# Fitting a nanobody to a bacterial mRNA interferase

The surface this nanobody covers on its target, a bacterial mRNA interferase, is mostly loop, a mix of greasy and polar side chains bordered by strands and a helix.

Target sequence: MFKRGSVYLAKTRPVLIIQTDLLNATQHTTVTILPLTTQLIDNSYPLRYRLKKREKLQQTSEILCDQIRTIDINRLATQAIATLTQQELYEVEEQVKILLDFS

Starting nanobody: QVQLQESGGGLVQSGGSLRLSCAASRNTSSLAIMGWYRQAPGNQRELVASIFLASYTRYVDSVKGRFTISRDIAENTVYLQMNSLNPEDTAVYYCKGIEFSRPDGTEYWGKGTQVTVSS

Folding the sequences together gives this model.
């Protein structure tokens, strides 16, 4: 099962799944993601969230919080390469809310 | 191409106030994030404050409640109001702007303005 808050390799770059696990536990064929980049820009809040290297994510990366996309699950490797902590995911979510103008 | 120019630095006594300005000298291209950084002798350059557009600000803990970043987007100018200054605030202050493109961005830096706080 694909997991909200986990990073997966996609065909062009790593991506963070932000879609609810309620959908991920179904046969839903698409997933909502944020892409990652290794082209770091210091202090780019709220557009980016810096994620330190960990697990199989071998380079410190930035999550592009304004680049929300829906992709076909067939574009994802089946195993996550890294997982955000609950606090890290909360911070990413708050940045997405700012960028979408949600309160 | 954007050039950033700081102004408003100078010498001030402890407890005093200064207001820094940073204006683009040319080209009005959008800079989604702007900020103020400072560097004291022997130290690394550190973030002081940043602002996304004209809202959503961040501050280093040592300046919270004393400094306020603000921005006039129409004039492409960012300000730093510095109150209750102390000698530890003495540094060269730099303006930074970030222009974003996917997935990268371009950082623009001003040349800096000296702020000196005497005891």
């Amino acid at each position: 099962m694909f997991k909200r808050g986990s990073v997966y390799l996609a065909k062009t770059r790593p991506v963070l799944i932000i879609q609810t696990d309620l959908l991920n536990a179904t046969q839903h064929t698409t997933v909502t993601i944020l892409p990652l980049t290794t082209q770091l820009i210091d202090n780019s809040y709220p557009l980016r969230y810096r994620l330190k290297k960990r697990e199989k994510l071998q380079q410190t990366s930035e999550i592009l919080c304004d680049q929300i996309r829906t992709i076909d699950i067939n574009r994802l490797a089946t195993q996550a390469i890294a997982t955000l902590t609950q606090q890290e995911l909360y911070e990413v979510e708050e940045q997405v809310k700012i960028l979408l103008d949600f309160s | 191409q954007v050039q950033l120019q700081e102004s408003g630095g100078g010498l001030v006594q402890s407890g005093g106030s200064l207001r820094l300005s940073c204006a683009a000298s040319r080209n009005t291209s959008s800079l989604a994030i702007m900020g103020w950084y400072r560097q004291a002798p022997g130290n690394q350059r550190e973030l002081v404050a940043s602002i996304f557009l004209a809202s959503y600000t961040r501050y280093v803990d040592s300046v919270k409640g004393r400094f306020t970043i603000s921005r006039d987007i129409a004039e492409n100018t960012v300000y730093l109001q510095m109150n209750s200054l102390n000698p530890e605030d003495t540094a060269v202050y730099y303006c930074k702007g970030i222009e974003f493109s996917r997935p990268d961005g371009t950082e623009y830096w001003g040349k800096g303005t000296q702020v000196t706080v005497s005891s």

Numbering runs sequentially along each chain, without an antibody scheme. The nanobody's CDR3 lies along target Gln39, Ile41, Ser44, Leu47 and Arg48. CDR2 covers target Tyr45 to Leu47 and the helix residues Ile98 and Leu99, CDR1 meets target Ser44 and Leu47, and the framework holds target Asn43.

All structures and binding effects here are computed by a prediction model, not measured in a laboratory. Each round makes substitutions in the incumbent, the best design so far, and is judged against it.

## 1. What does p.Ile33Val + p.Gly105Ala do?

Predicted binding is stronger, and this pair enters the incumbent. In CDR1, Ile33 packs against target Ser44 and Leu47, whereas the smaller valine only brushes them; binder Ala32 now meets that leucine. In CDR3, Ala105 turns glycine's glancing contact with target Ile41 into real packing. A methyl group plausibly suits this greasy spot, though either substitution could be responsible.

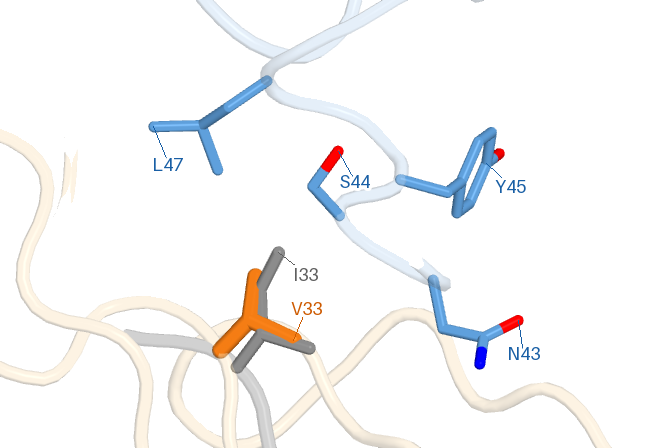
Binder p.Ile33Val beside target Asn43, Ser44, Tyr45 and Leu47, with the old side chain gray, the new one orange and target residues blue. Dashes in these pictures mark polar contacts in a single prediction; the text follows the consensus of the predictions, so the two can differ.

## 2. How does p.Arg58Val + p.Ser101Thr fare?

The pair is predicted to impair binding severely. In the incumbent, CDR2's Arg58 lies against target Tyr45, and CDR3's Ser101 grazes target Gln67. Valine may be too short to reach the tyrosine ring, but the variant cannot be placed reliably, so its contacts are unknown.

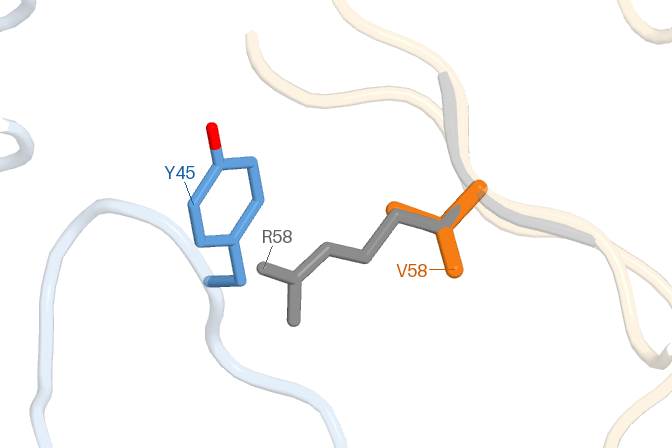
Binder p.Arg58Val near target Tyr45, with the variant laid onto the earlier design's pose.

## 3. What comes of p.Phe52Ile + p.Glu107Ile?

Predicted binding is far weaker. CDR2's Phe52 spans target Pro46, Leu47, Ile98 and Leu99, while CDR3's Glu107 rests on target Ile41. No trustworthy pose emerges for the variant. One possibility is that branched isoleucine cannot replace a flat ring across that hydrophobic patch.

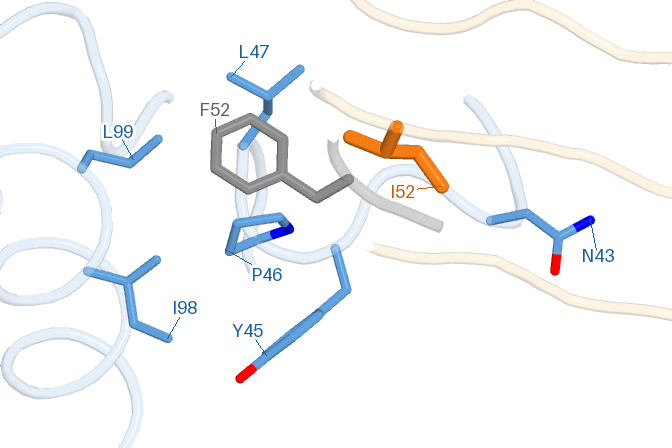
Binder p.Phe52Ile with target Pro46, Leu47, Ile98 and Leu99.

## 4. And p.Tyr56Leu + p.Pro103Phe?

These are predicted to boost binding, and both are kept. Leu56 in CDR2 retains tyrosine's contact with target Ile98 and adds target Tyr45 and Pro46. In CDR3, Pro103 only skims the surface, but Phe103 packs against target Arg13, Pro35 and Leu64, with a backbone hydrogen bond to target Thr37. The ring probably fills space that proline leaves open, although both positions gain contacts.

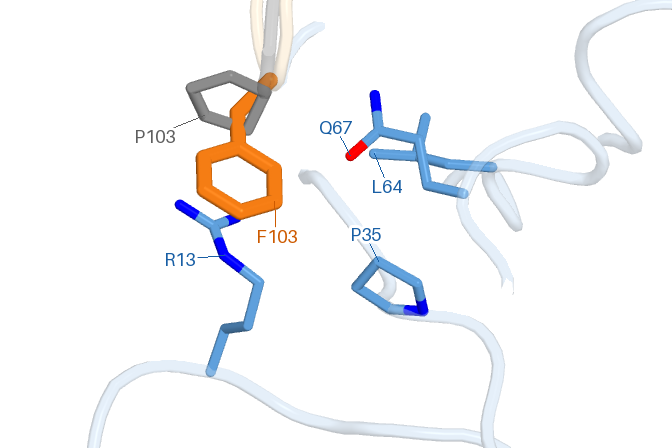
Binder p.Pro103Phe with target Arg13, Pro35, Leu64 and Gln67.

## 5. What follows from p.Phe103Ser + p.Asp104Asn?

The change is computed to be unfavorable. Ser103 keeps the backbone bond to target Thr37 but loses the ring's packing on target Arg13, Pro35 and Leu64. Next door, Asn104 touches target Gln39 as aspartate does and adds a backbone bond to target Arg48. That bond apparently cannot make up for the missing ring.

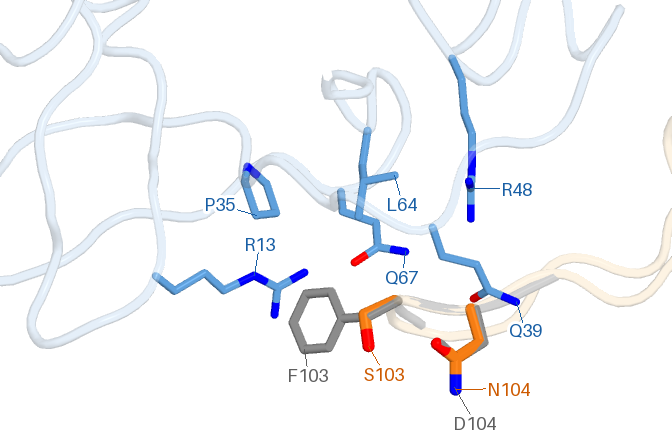
Binder p.Phe103Ser + p.Asp104Asn amid target Arg13, Pro35, Gln39, Arg48 and Leu64.

## 6. Where does p.Arg58Gln + p.Ser101Trp lead?

It is predicted to diminish binding sharply. Gln58 still lies against target Tyr45, and Trp101 trades serine's faint touch on target Gln67 for no stable contact. These small differences do not explain so large a drop. Arginine's charge might matter beside the aromatic ring, or tryptophan might disturb CDR3.

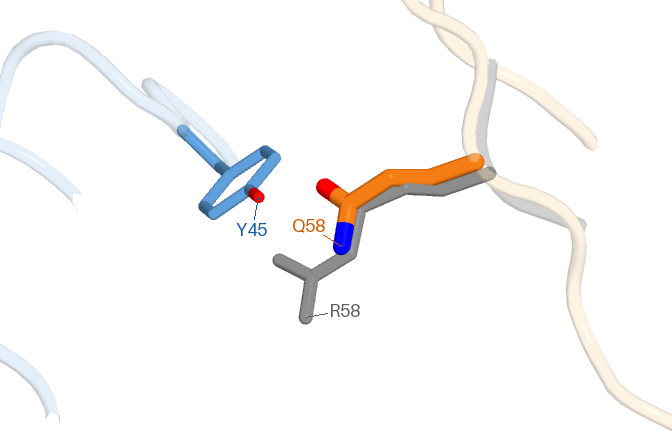
Binder p.Arg58Gln beside target Tyr45.

## 7. What is the effect of p.Thr28Ser + p.Arg102Gly?

The pair is predicted to improve binding and joins the incumbent. CDR1 position 28 makes no lasting target contact with either residue. CDR3's Arg102 has a backbone bond to target Gln67 but sits near the positive target Arg69; glycine gives up the bond and removes the charge. Binder Phe103 now packs on Arg69 too, and its backbone bond moves from target Thr37 to Arg48. Relief of repulsion is a plausible cause.

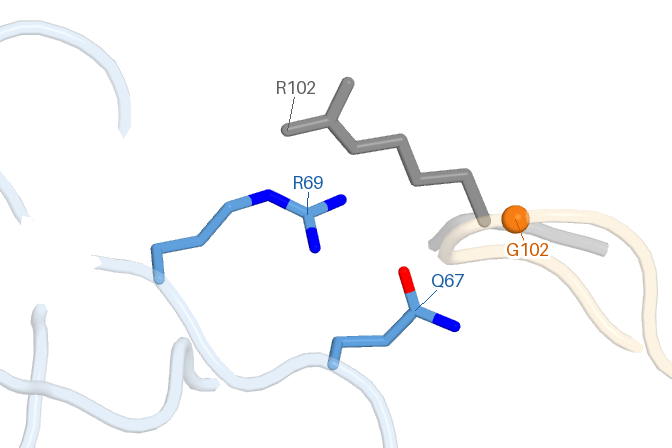
Binder p.Arg102Gly near target Gln67 and Arg69.

## 8. How about p.Leu56Tyr + p.Ala105Leu?

Predicted binding is much weaker. Position 56 touches target Ile98 either way. Leu105 keeps target Ile41 and reaches target Arg48, but loses the backbone bond that Ala105 makes to target Gln39 in this incumbent. Binder Phe100 also loses Arg48, suggesting that the larger side chain crowds the loop.

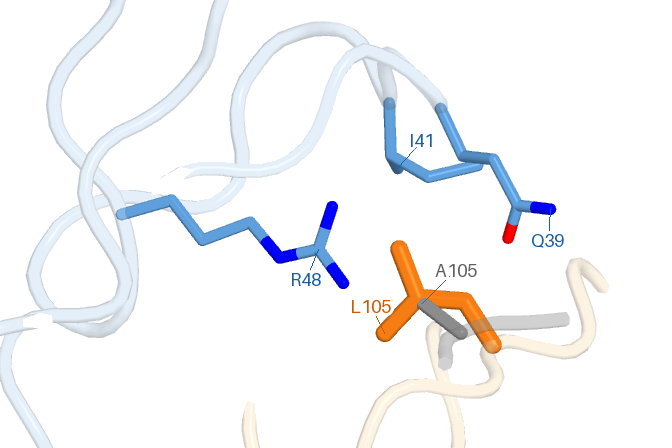
Binder p.Ala105Leu with target Gln39, Ile41 and Arg48.

## 9. What happens with p.Phe52Val + p.Leu56Ile?

Together they are computed to be strongly unfavorable. Val52 holds target Leu47 but drops Pro46, and Ile56 shifts from target Ile98 to Tyr45 and Pro46. Binder Arg58 leaves Tyr45 to hydrogen-bond with target Asn43, while binder Lys96 loses its bond to the backbone of target Asp42. Reshaping CDR2 seems to unsettle the wider interface.

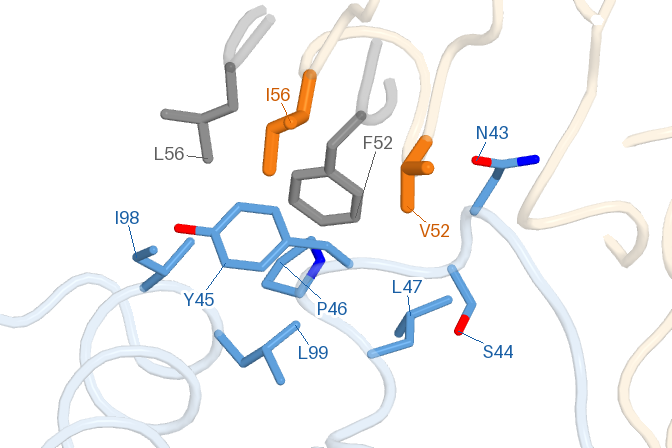
Binder p.Phe52Val + p.Leu56Ile with target Tyr45, Pro46, Leu47 and Ile98.

## 10. What does p.Phe52Leu + p.Ile98Thr bring?

This pair is predicted to impair binding greatly. Leu52 keeps target Pro46 but not Leu47, where phenylalanine covers both. In CDR3, binder Ile98 packs on target Ile41 and Ser44, whereas the smaller, more polar threonine merely grazes Ile41. Thinner hydrophobic packing at both sites is a likely cost.

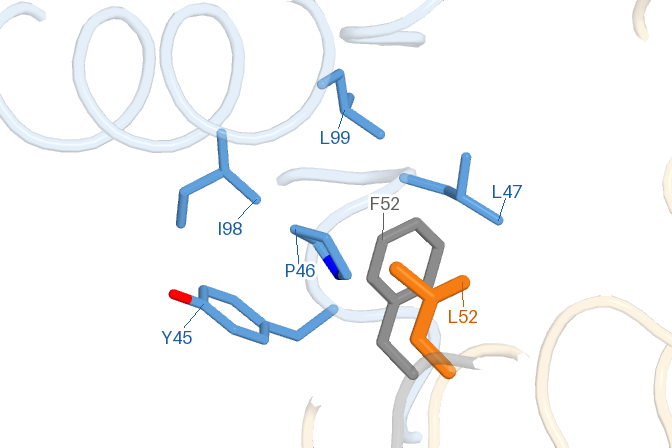
Binder p.Phe52Leu near target Tyr45, Pro46 and Leu47.

## 11. How does p.Ile98Ser + p.Phe100Asp turn out?

Predicted binding becomes far weaker. The incumbent's Ile98 and Phe100, both in CDR3, together cover target Ile41, Ser44, Leu47 and Arg48. The variant has no dependable pose to inspect, but a hydroxyl and a carboxylate are presumably poor partners for the nonpolar parts of that surface.

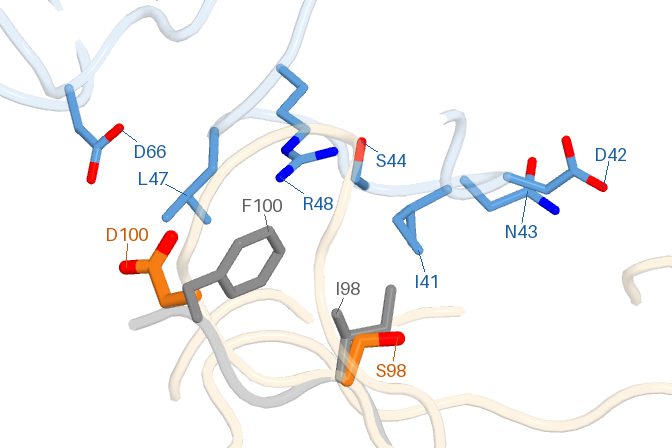
Binder p.Ile98Ser + p.Phe100Asp near target Ile41, Ser44, Leu47 and Arg48, with the variant laid onto the earlier design's pose.

## 12. What about p.Val33Thr + p.Phe103Pro?

The substitutions are predicted to diminish binding substantially. Thr33 loses valine's light touches on target Ser44 and Leu47. Pro103 retains target Arg13 and makes backbone bonds to target Thr37 and Arg48, yet no longer packs on target Pro35, Leu64, Gln67 or Arg69. As with serine, backbone bonds seem not to replace the ring.

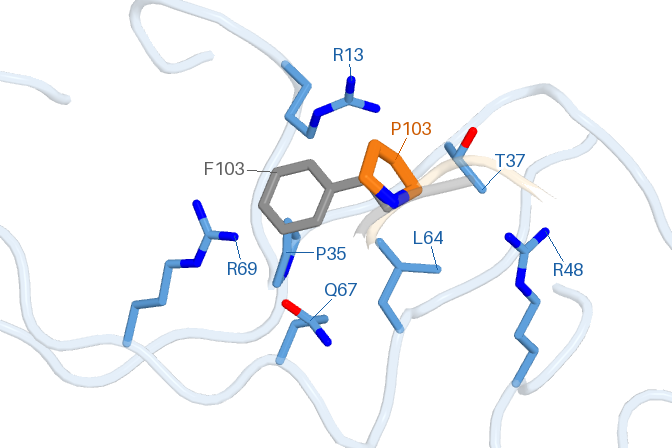
Binder p.Phe103Pro among target Arg13, Pro35, Thr37, Arg48, Leu64, Gln67 and Arg69.

## 13. What results from p.Phe103Asn + p.Ala105His?

The outcome is computed to be highly unfavorable. Asn103 preserves the backbone bond to target Arg48 but none of phenylalanine's packing. His105 stays on target Ile41 without alanine's bond to target Gln39. Binder Lys96 also lets go of target Asp42, and binder Phe100 of Arg48, so the disturbance appears to spread along CDR3.

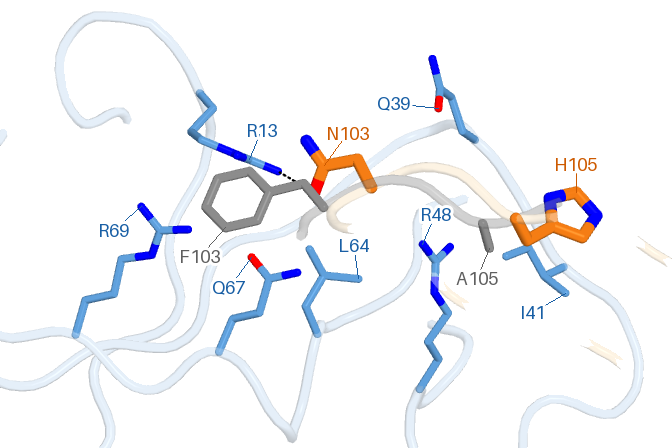
Binder p.Phe103Asn + p.Ala105His with target Arg13, Gln39, Ile41, Arg48, Leu64 and Arg69.

## 14. Where does p.Phe52Val + p.Phe100Leu land?

Predicted binding is considerably weaker. Val52 again keeps target Leu47 and misses Pro46. Leu100 only skims that leucine, whereas Phe100 packs on it and on target Ser44 and Arg48. Binder Phe103 loses its bond to Arg48 as well. Both replacements are hydrophobic, which suggests that size and shape matter too.

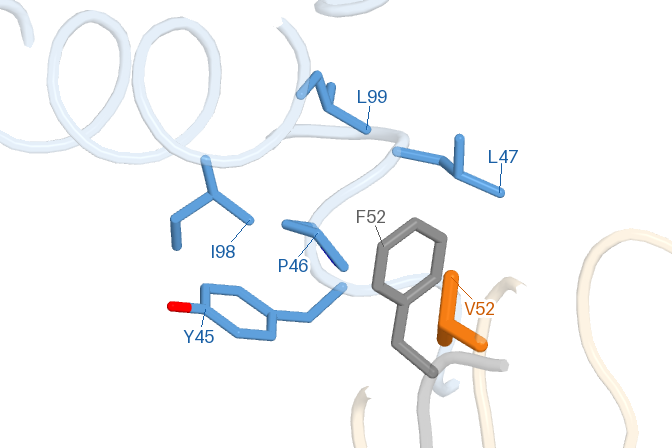
Binder p.Phe52Val beside target Tyr45, Pro46 and Leu47.

## 15. What does p.Phe52Val + p.Asp104Glu yield?

It is predicted to impair binding heavily. Phenylalanine's packing on target Pro46 and Leu47 fades to glancing contact with Val52. Glu104, like the incumbent's aspartate, just brushes target Gln39 and Arg48. With little changing there, the lost ring is the likelier cause.

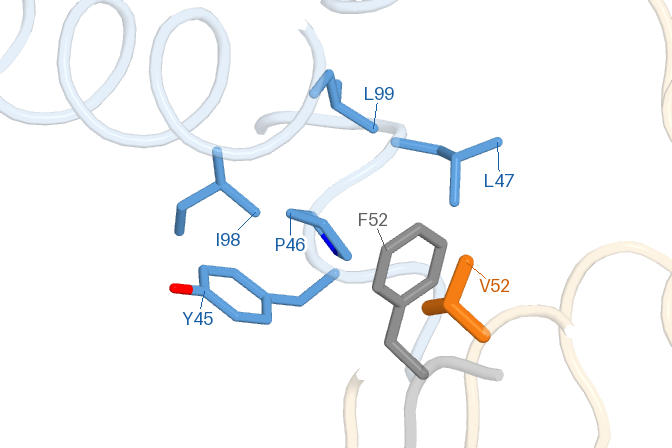
Binder p.Phe52Val with target Pro46, Leu47, Ile98 and Leu99.

## 16. And what of p.Leu56Ile + p.Ala105Thr?

These are predicted to diminish binding steeply. Ile56 keeps leucine's contact with target Ile98. Thr105 still meets target Ile41, but the backbone bond to target Gln39 disappears, as does binder Phe100's packing on target Arg48. Leucine and histidine at 105 come with the same losses, hinting that there is little room beyond alanine.

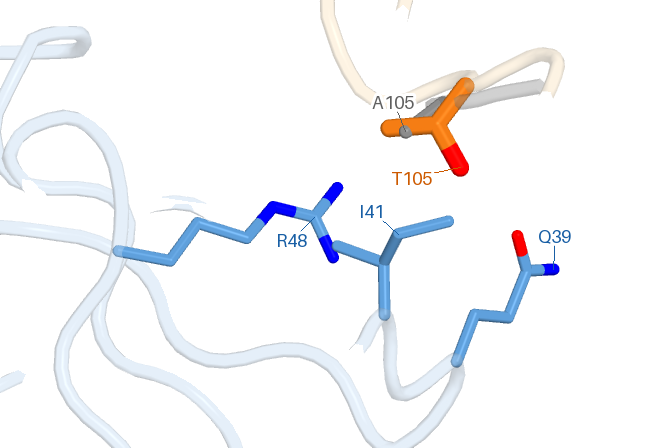
Binder p.Ala105Thr beside target Gln39, Ile41 and Arg48.

## 17. How does p.Leu56Met + p.Phe100Gln compare?

Predicted binding is weaker. Met56 rests on target Ile98, as leucine does. Gln100 exchanges the ring's packing on target Ser44, Leu47 and Arg48 for hydrogen bonds to target Arg48 and Asp66. Binder Phe52 shifts from target Leu47 toward the helix. The polar contacts may offset only part of the lost packing.

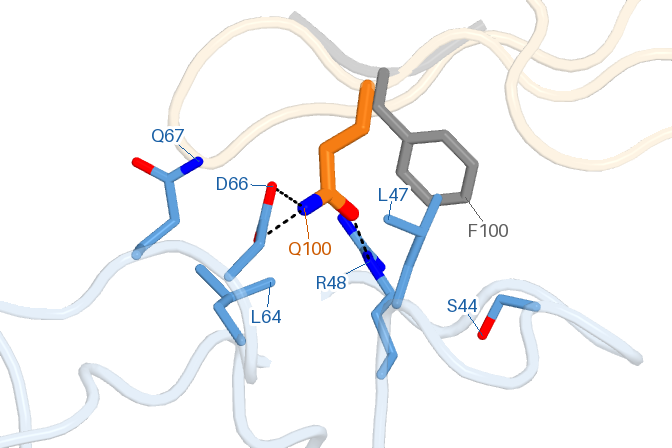
Binder p.Phe100Gln with target Ser44, Leu47, Arg48 and Asp66.

## What this target wants

The best design is the incumbent from round 7, carrying p.Thr28Ser + p.Ile33Val + p.Tyr56Leu + p.Arg102Gly + p.Pro103Phe + p.Gly105Ala. Its predicted binding is far stronger than the starting nanobody's, with moderate confidence in the modelled interface.

Final nanobody: QVQLQESGGGLVQSGGSLRLSCAASRNSSSLAVMGWYRQAPGNQRELVASIFLASLTRYVDSVKGRFTISRDIAENTVYLQMNSLNPEDTAVYYCKGIEFSGFDATEYWGKGTQVTVSS

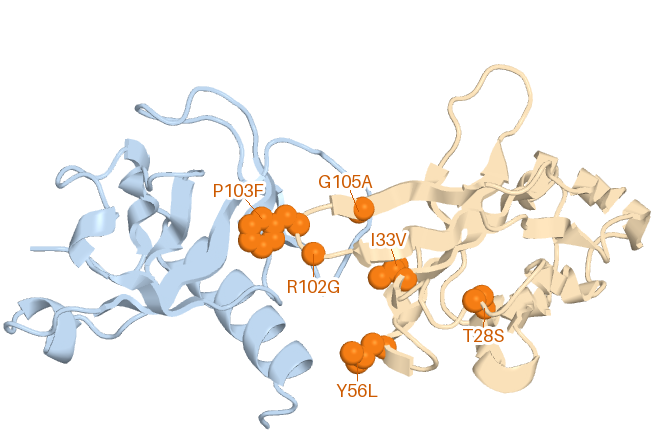
The final complex, with the target pale blue, the binder pale orange and side chains that differ from the start as orange spheres.

Substitutions always come in pairs here, so preferences at single positions are inferences. The predictions favor aromatic rings at three binder positions: Phe52 on target Pro46 and Leu47; Phe100 on target Ser44, Leu47 and Arg48; and Phe103 among target Arg13, Pro35, Leu64, Gln67 and Arg69.

Around these, they favor hydrophobic binder Ile98 and small Ala105 against target Ile41, binder Leu56 against target Ile98, and long Arg58 along target Tyr45. Binder Tyr37 and Leu47 hold target Asn43, and binder Lys96 bonds to the backbone of target Asp42, though these are never varied.

The predictions argue against trading the rings for smaller or polar side chains, making binder position 98 polar, enlarging binder position 105 beyond alanine, or placing a positive charge at binder position 102, next to target Arg69.